How does a small protein grip a surface where greasy side chains lie among charged ones? This site, on a bacterial tetratricopeptide repeat protein, mixes aromatic and aliphatic groups with lysines and arginines. Covering nonpolar surface releases ordered water, but any polar group covered along with it gives up water of its own.

The target sequence: MKKTFLSIFTIIFLFSSYITAQSVEQLIDECDKFYSQFNNEKALEALLKAEKLSPDNWEVVWRLSRTYVDTGDKMPTSTSAQEDAQMATYQKALEYAEKAIKLEPNKTVSYLRRAIANGKIALFKGVFTVAGVVNSVRADVEKAIQLNNGDDFAMGVAHYVLGRTHAKTSEKWKPARSILGLGWADNEIAIKEFKKAIEIFPNYVMFYVDYANSLIREDEYKTAREMLNKALTIENAHQDDDKRKAEAKQTLNEIKNK

The starting design, a 91-residue minibinder: MRSLTYRVIKRFLERGGSSYDELLSELDDVERELKENVPGSEGERAFVRNLKERVRKEKAKNGPKITPEFVDALRLLLYVVFENGFSKNIF

Here is the predicted structure of the unmutated complex.
């Protein structure tokens, strides 16, 4: 009698748990939904469950890297302790990106995630370390582009990251960046790469904003205004898009008579 | 605390250093000191090697005496690389 009742409750409990259990694929889909809602906490929660079920799933691992970057980007930095916490979050993103490369050394996304994580970490480094990190970011994103096996979003972002690497580094005084081993940086290459990002994935705000900024540096004001106005029409797809649109509005006002 | 490279170049400029060969000798000593006594100095040593190459090109172009224009370039280099947060907004 007692064994029979326990067996029945055990079967019902296991059946209920089995019915409500989520697969790794369902948890990845949840992560992607929360990502689209800019909900890093819920995206991370889903991914940590998925990691428990399948610790070496490459699709989970690279998304963990992305989610730790996005979490770090939203963290406050008003105190030294807060900056240390942000840096620690980006270091975790880097660890997952390196794991993604170990798991899938021939995937675009693996190298793209390492480039992005290192780009965030560079903001905390001294000049000699930062130069090496910038060169590593360039190498990783060039590898991601060479492999060319990401989806349109990943390939668009890869070209954008290469473009931004060229744009931001080429803003530095040329003799200084040359001596630091950063002489390869070229705003004309940045323009080409931003244009390529837009051609591959046209509905992403930051591609147009940074493309316009590089065009302005070349006195291409008409095209820059067109790109900034285009950016303002795109539905938000990234957690920073409101900030980037505000920057676009300010830039449009600054160049209105150029 | 400023790097060894910064301190050596700053002293060279402050004492009125005017010889490309003297500057190259100082930079050789910096590179050796970094290699022997400063762990993790690979980035700074690469910077010193690249700077030496630039100095050699200036010597070949302008002769043995450092030009006033190159003195000004060295001061700007120290400012941009070491004093004005080169790594800020790099991404």
């Amino acid at each position: 009698m007692k064994k029979t009742f326990l067996s029945i409750f055990t079967i019902i409990f296991l059946f209920s748990s089995y019915i409500t259990a989520q697969s790794v694929e369902q948890l990845i889909d949840e992560c992607d939904k929360f990502y689209s809602q800019f909900n890093n906490e819920k995206a991370l929660e889903a991914l940590l469950k998925a990691e428990k079920l399948s610790p070496d799933n490459w699709e989970v691992v690279w998304r963990l890297s992305r989610t730790y970057v996005d979490t770090g980007d939203k963290m406050p930095t008003s105190t030294s302790a807060q900056e240390d916490a942000q840096m620690a979050t980006y270091q975790k993103a880097l660890e997952y990106a390196e794991k993604a490369i170990k798991l899938e050394p021939n995937k675009t996304v693996s190298y793209l995630r390492r480039a992005i994580a290192n780009g965030k970490i560079a903001l905390f480094k001294g000049v000699f370390t930062v130069a090496g990190v910038v060169n590593s970011v360039r190498a990783d994103v060039e590898k991601a582009i060479q492999l060319n096996n990401g989806d349109d979003f990943a390939m668009g972002v890869a070209h954008y990251v290469l473009g931004r690497t060229h744009a931001k580094t080429s803003e530095k005084w040329k003799p200084a960046r040359s001596i630091l081993g950063l002489g390869w940086a070229d705003n004309e290459i940045a323009i080409k790469e931003f244009k390529k990002a837009i051609e591959i994935f046209p509905n992403y705000v930051m591609f147009y904003v940074d493309y316009a900024n590089s065009l302005i540096r070349e006195d291409e004001y008409k095209t820059a205004r067109e790109m900034l106005n285009k950016a303002l029409t795109i539905e938000n797809a990234h957690q920073d898009d409101d900030k980037r649109k505000a920057e676009a509005k300010q830039t449009l006002n600054e160049i209105k008579n150029k | 605390m400023r790097s060894l490279t910064y301190r050596v170049i700053k002293r060279f400029l402050e004492r009125g250093g005017s010889s490309y060969d003297e500057l190259l000798s100082e930079l050789d000593d910096v590179e050796r000191e970094l290699k022997e006594n400063v762990p993790g100095s690979e980035g700074e040593r690469a910077f010193v090697r690249n700077l030496k190459e630039r100095v050699r090109k200036e010597k070949a172009k302008n002769g043995p005496k450092i030009t006033p224009e190159f003195v000004d370039a060295l001061r700007l280099l120290l400012y941009v690389v070491f004093e004005n947060g080169f790594s800020k907004n790099i991404f």

All structures and binding outcomes here come from computation, not experiment.

The binder's third helix lies against the target's Phe128, Ile179 and Leu180, and its fourth reaches Val127, Phe128, Trp173, Ala176 and Ile179. Its tail, from Phe86 to Phe91, adds nonpolar contacts and hydrogen bonds. Each mutation is made on the working design, the best so far, and judged against it.

## Leu77 to Asp

Q: Compared with the working design, does Leu77 to Asp improve binding?

A: No, predicted binding declines sharply. Leu77, in the binder's fourth helix, rests against the target's Trp173, Ala176 and Ile179. With aspartate, no reliable placement of the binder emerges. A short carboxylate probably loses water here without finding a charged partner.

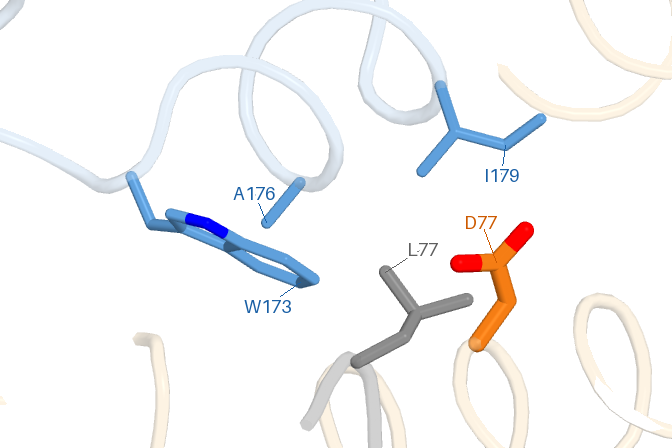
Leu77 to Asp beside Trp173, Ala176 and Ile179, with the old side chain gray, the new one orange and target residues blue. The close-ups each come from a single predicted structure, whose polar contacts are dashed; the text goes by what most predictions agree on, which may be fewer bonds.

## Leu77 to Arg

Q: Is the effect of Leu77 to Arg on affinity positive, negative or null?

A: Strongly negative, the prediction says. Leucine's contacts again give way to an uncertain complex. Since both signs of charge fare badly, the trouble seems to be putting any charge into this nonpolar patch.

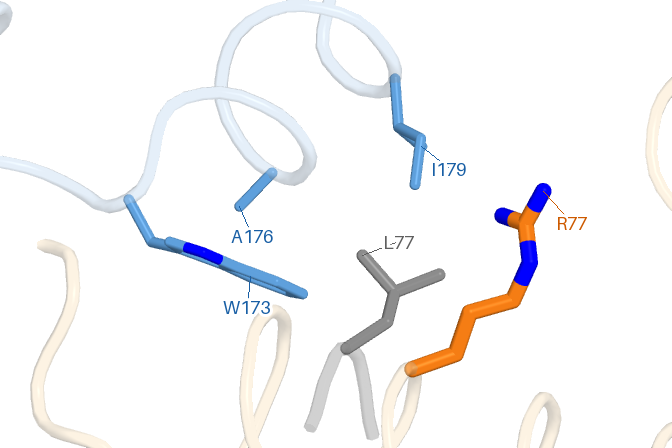
Leu77 to Arg, with the target's Trp173, Ala176 and Ile179.

## Leu76 to Ile

Q: Does Leu76 to Ile reduce binding?

A: No, computed binding holds. At this fourth-helix position, both isomers touch the target's Trp173, so moving the branch appears to matter little. The binder's Ile90 also slips away from the target's Thr169 at no evident cost. Leu76 stays.

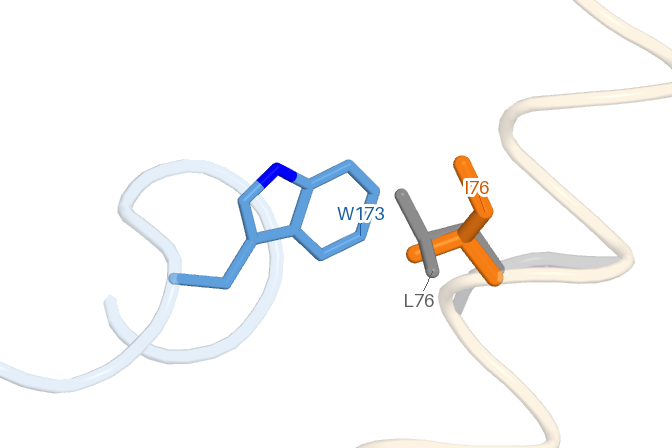
Leu76 to Ile next to the target's Trp173.

## Phe47 to Glu

Q: What's the binding verdict on Phe47 to Glu?

A: Unfavorable: much weaker predicted binding. From the binder's third helix, Phe47 bridges the target's Phe128, Ile179 and Leu180. Glutamate leaves the binding arrangement unresolved, plausibly because it removes a broad ring and offers a charge to three hydrocarbon side chains.

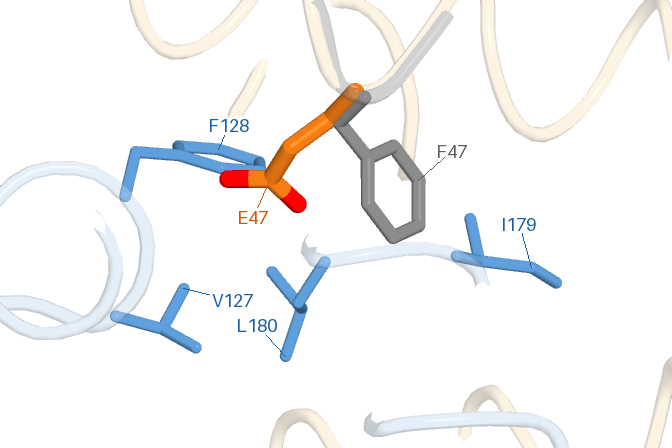
Phe47 to Glu, overlaid on the earlier design's pose, with the target's Val127, Phe128, Ile179 and Leu180.

## Leu77 to Tyr

Q: Suppose we can afford only variants that improve binding. Does Leu77 to Tyr qualify?

A: It doesn't; modelled binding goes far down. No dependable complex replaces the one in which leucine meets the target's Trp173, Ala176 and Ile179. Tyrosine is uncharged, but it is bulky, rigid and tipped with a hydroxyl. Together with aspartate and arginine, it suggests that this spot demands a good fit as well as a nonpolar surface.

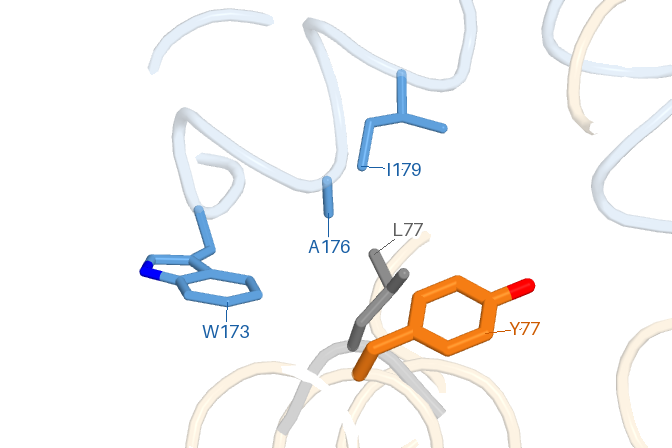
Leu77 to Tyr, placed on the earlier design's pose, beside the target's Trp173, Ala176 and Ile179.

## Glu44 to Met

Q: Is Glu44 to Met a gain-of-affinity mutation?

A: No, it greatly reduces predicted affinity. Glu44, in the binder's third helix, leans on the target's Phe128. Methionine might seem a natural partner for that ring, yet the binder no longer settles convincingly on the target. The original contact does not explain so large a loss.

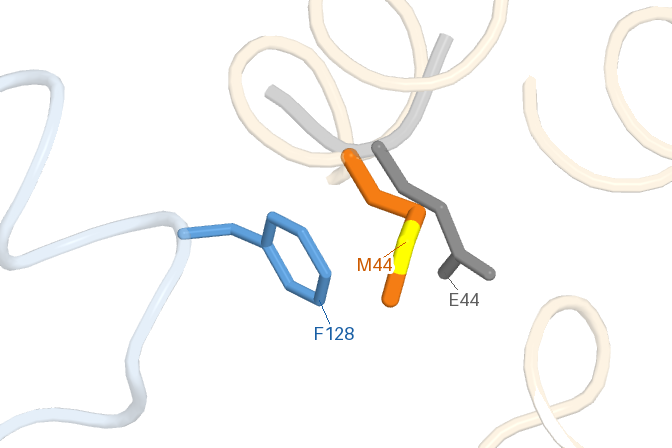
Glu44 to Met near the target's Phe128.

## Asn89 to Asp

Q: Does Asn89 to Asp bind better than the working design?

A: No, predicted binding is on a par. Asn89, in the binder's tail, only grazes the target's Lys168, and so does aspartate. Opposite charges can attract, but so glancing an encounter probably leaves both well hydrated. We keep Asn89.

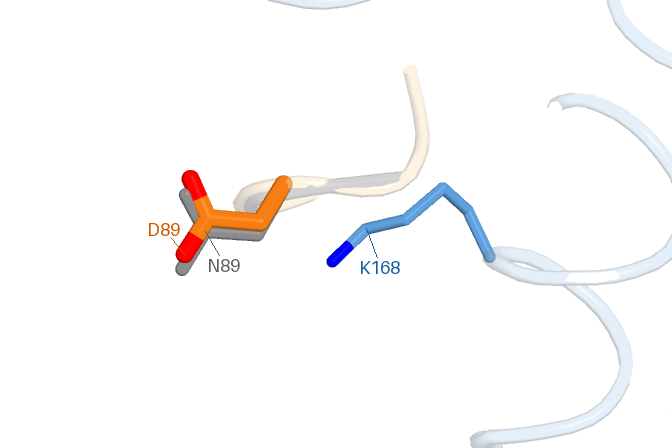
Asn89 to Asp alongside the target's Lys168.

## Leu76 to Asn

Q: Is the effect of Leu76 to Asn positive, negative or null?

A: Positive: computed affinity rises. Asparagine touches the target's Trp173 just as leucine does, and no new hydrogen bond to the target appears, so the contacts leave the gain unexplained. Perhaps the position is partly exposed and a polar group is comfortable there. Asn76 enters the working design.

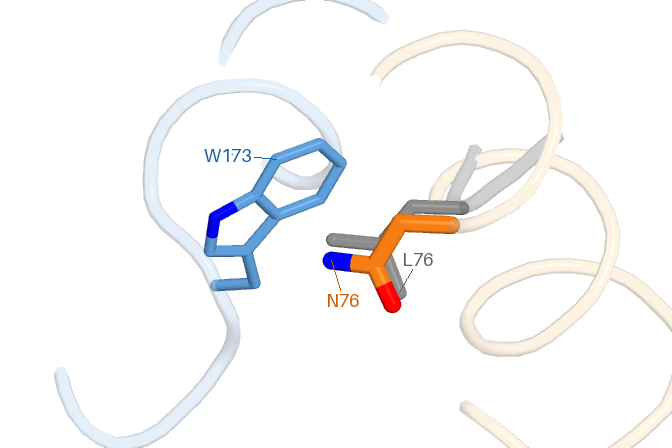
Leu76 to Asn beside the target's Trp173.

## Ala73 to Phe

Q: Does Ala73 to Phe reduce binding?

A: No, it increases it in the prediction. Ala73, a turn before Asn76 in the binder's fourth helix, scarcely reaches the target's Trp173. Phenylalanine lies against Trp173, Pro175 and Ile179. The ring likely covers nonpolar surface that a methyl group leaves open, extending the patch held by the binder's Leu77. The working design now carries Phe73 and Asn76.

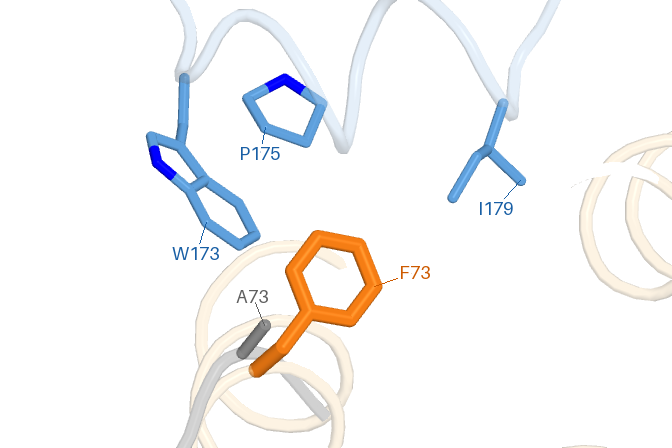
Ala73 to Phe, with the target's Trp173, Pro175 and Ile179.

## Glu44 to Arg

Q: What's the verdict on Glu44 to Arg?

A: Unfavorable: weaker modelled binding. Arginine keeps glutamate's contact with the target's Phe128, and the binder's Ile90 even picks up the target's Thr169, so the contacts do not account for the decline. Methionine and arginine both remove a negative charge, which may matter to the binder's own helix or to its attraction toward this basic site. Glu44 stays.

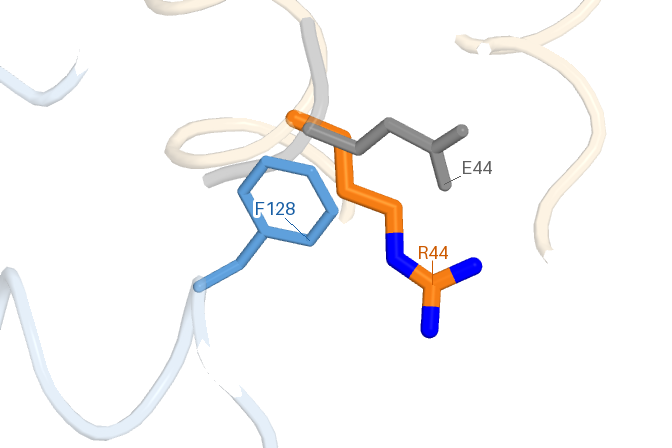
Glu44 to Arg next to the target's Phe128.

## Asn76 to Lys

Q: If only improvements are worth making, does Asn76 to Lys qualify?

A: It doesn't; predicted binding is flat. Lysine, like asparagine, touches the target's Trp173. In the binder's tail, Ile90 gains the target's Val130 and Thr169, while Phe91 loses Thr165. All four side chains tried at position 76 reach the tryptophan, and tolerance of a charge fits a partly exposed location. We retain Asn76.

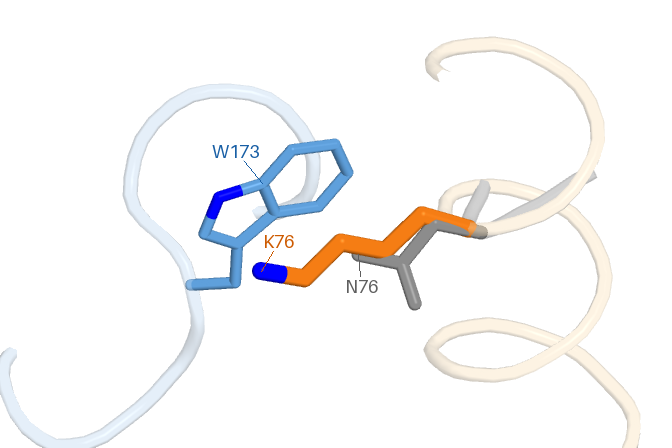
Asn76 to Lys against the target's Trp173.

## Ile90 to Arg

Q: Is Ile90 to Arg a gain-of-affinity mutation?

A: No, computed affinity falls. In the working design, the binder's Ile90 lies against the target's Lys172; arginine meets Leu123 instead. The rest of the tail changes too: Lys88 loses its backbone hydrogen bond to the target's Lys172, Phe86 loses Leu182, and Phe91 trades Gly119 for Thr169. A long cation may be unwelcome near the target's lysine, unsettling its neighbors as it moves away. Ile90 stays.

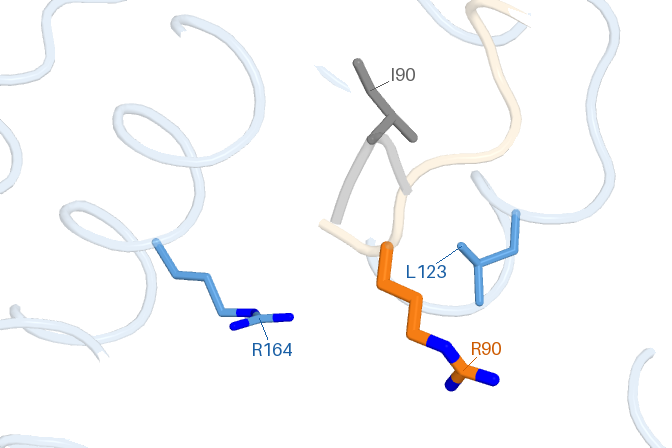
Ile90 to Arg, with the old binder overlaid on the new pose and the target's Leu123 and Arg164 drawn.

## Phe86 to Val

Q: Relative to the working design, does Phe86 to Val improve binding?

A: No, binding is predicted to decline. The binder's Phe86 nestles among the target's Val127, Lys172, Arg177, Leu180 and Leu182, and its backbone hydrogen-bonds to Lys172. Valine reaches only Lys172 and Leu180 and lacks that bond. The binder's Lys88 and Ile90 also let go of Lys172, although Val81 gains the target's Leu180 and Ile90 gains Val134. Valine is nonpolar, but seems too small to anchor the tail.

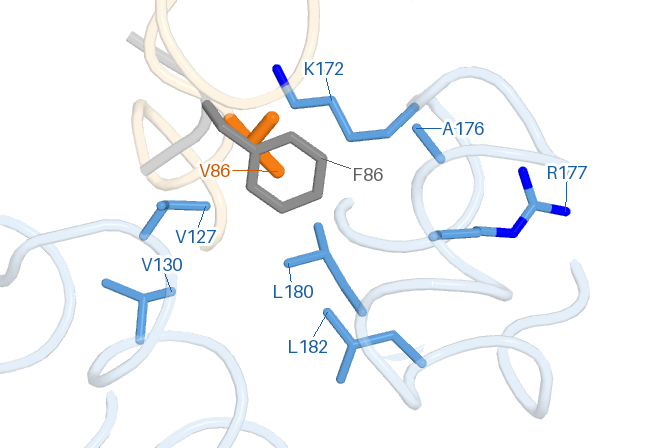
Phe86 to Val among the target's Val127, Val130, Lys172, Ala176, Arg177, Leu180 and Leu182.

## Phe86 to Glu

Q: Is the effect of Phe86 to Glu positive, negative or null?

A: Negative, by the prediction. Where phenylalanine is well surrounded, glutamate makes no lasting contact, even with the target's Lys172 or Arg177. The binder's Ser87 loses its hydrogen bond to the target's Lys125 backbone and its contact with Val130, and Lys88 loses its bond to Lys172. The binder's Val81 again picks up Leu180. Both replacements suggest that the large ring holds the tail in place, so Phe86 stays.

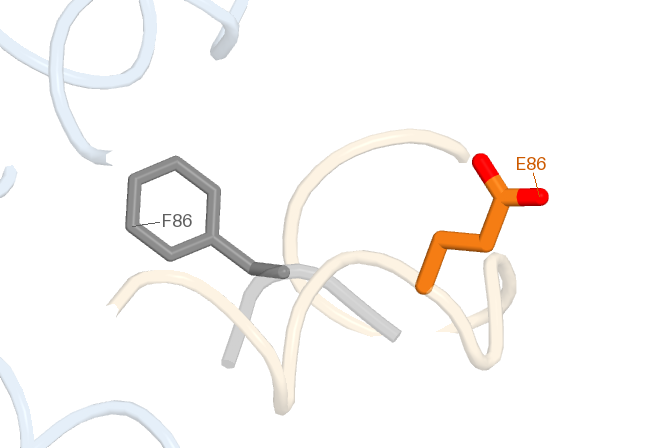
Phe86 to Glu, with the old binder overlaid on the new pose and no target residue near enough to draw.

## What the target asks of a binder

The best design carries Leu76 to Asn and Ala73 to Phe. It is predicted to bind far better than the starting design, with a confidently modelled interface.

Its sequence: MRSLTYRVIKRFLERGGSSYDELLSELDDVERELKENVPGSEGERAFVRNLKERVRKEKAKNGPKITPEFVDFLRNLLYVVFENGFSKNIF

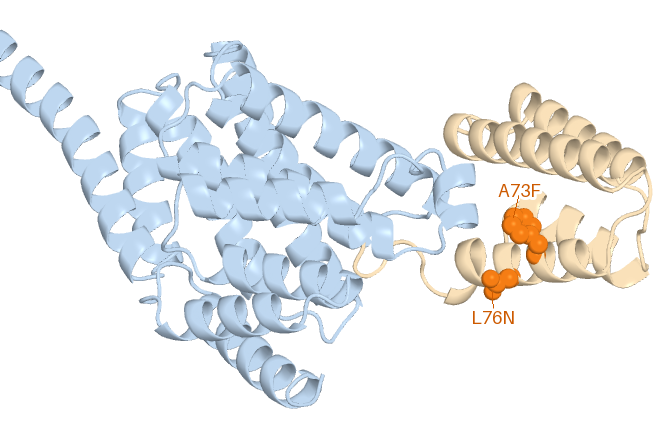
The final complex, with the target pale blue, the binder pale orange and the side chains that differ from the start as orange spheres.

The predictions favor well-fitted nonpolar side chains at the binder's main contacts: Phe47 against the target's Phe128, Ile179 and Leu180, Leu77 against Trp173, Ala176 and Ile179, and Phe73 across Trp173, Pro175 and Ile179. In the tail, they favor a large ring at 86 and isoleucine at 90, with backbone hydrogen bonds to the target's Lys172 intact. The binder's Asn50, Ser87 and Phe91 add hydrogen bonds, though these positions go untested.

A nonpolar neighbor does not always call for a greasy partner. The predictions prefer asparagine to leucine at binder position 76, accept lysine there, and prefer glutamate at 44 to methionine or arginine. They advise against charge or tyrosine at 77, glutamate at 47, arginine at 90, and a small or acidic side chain at 86.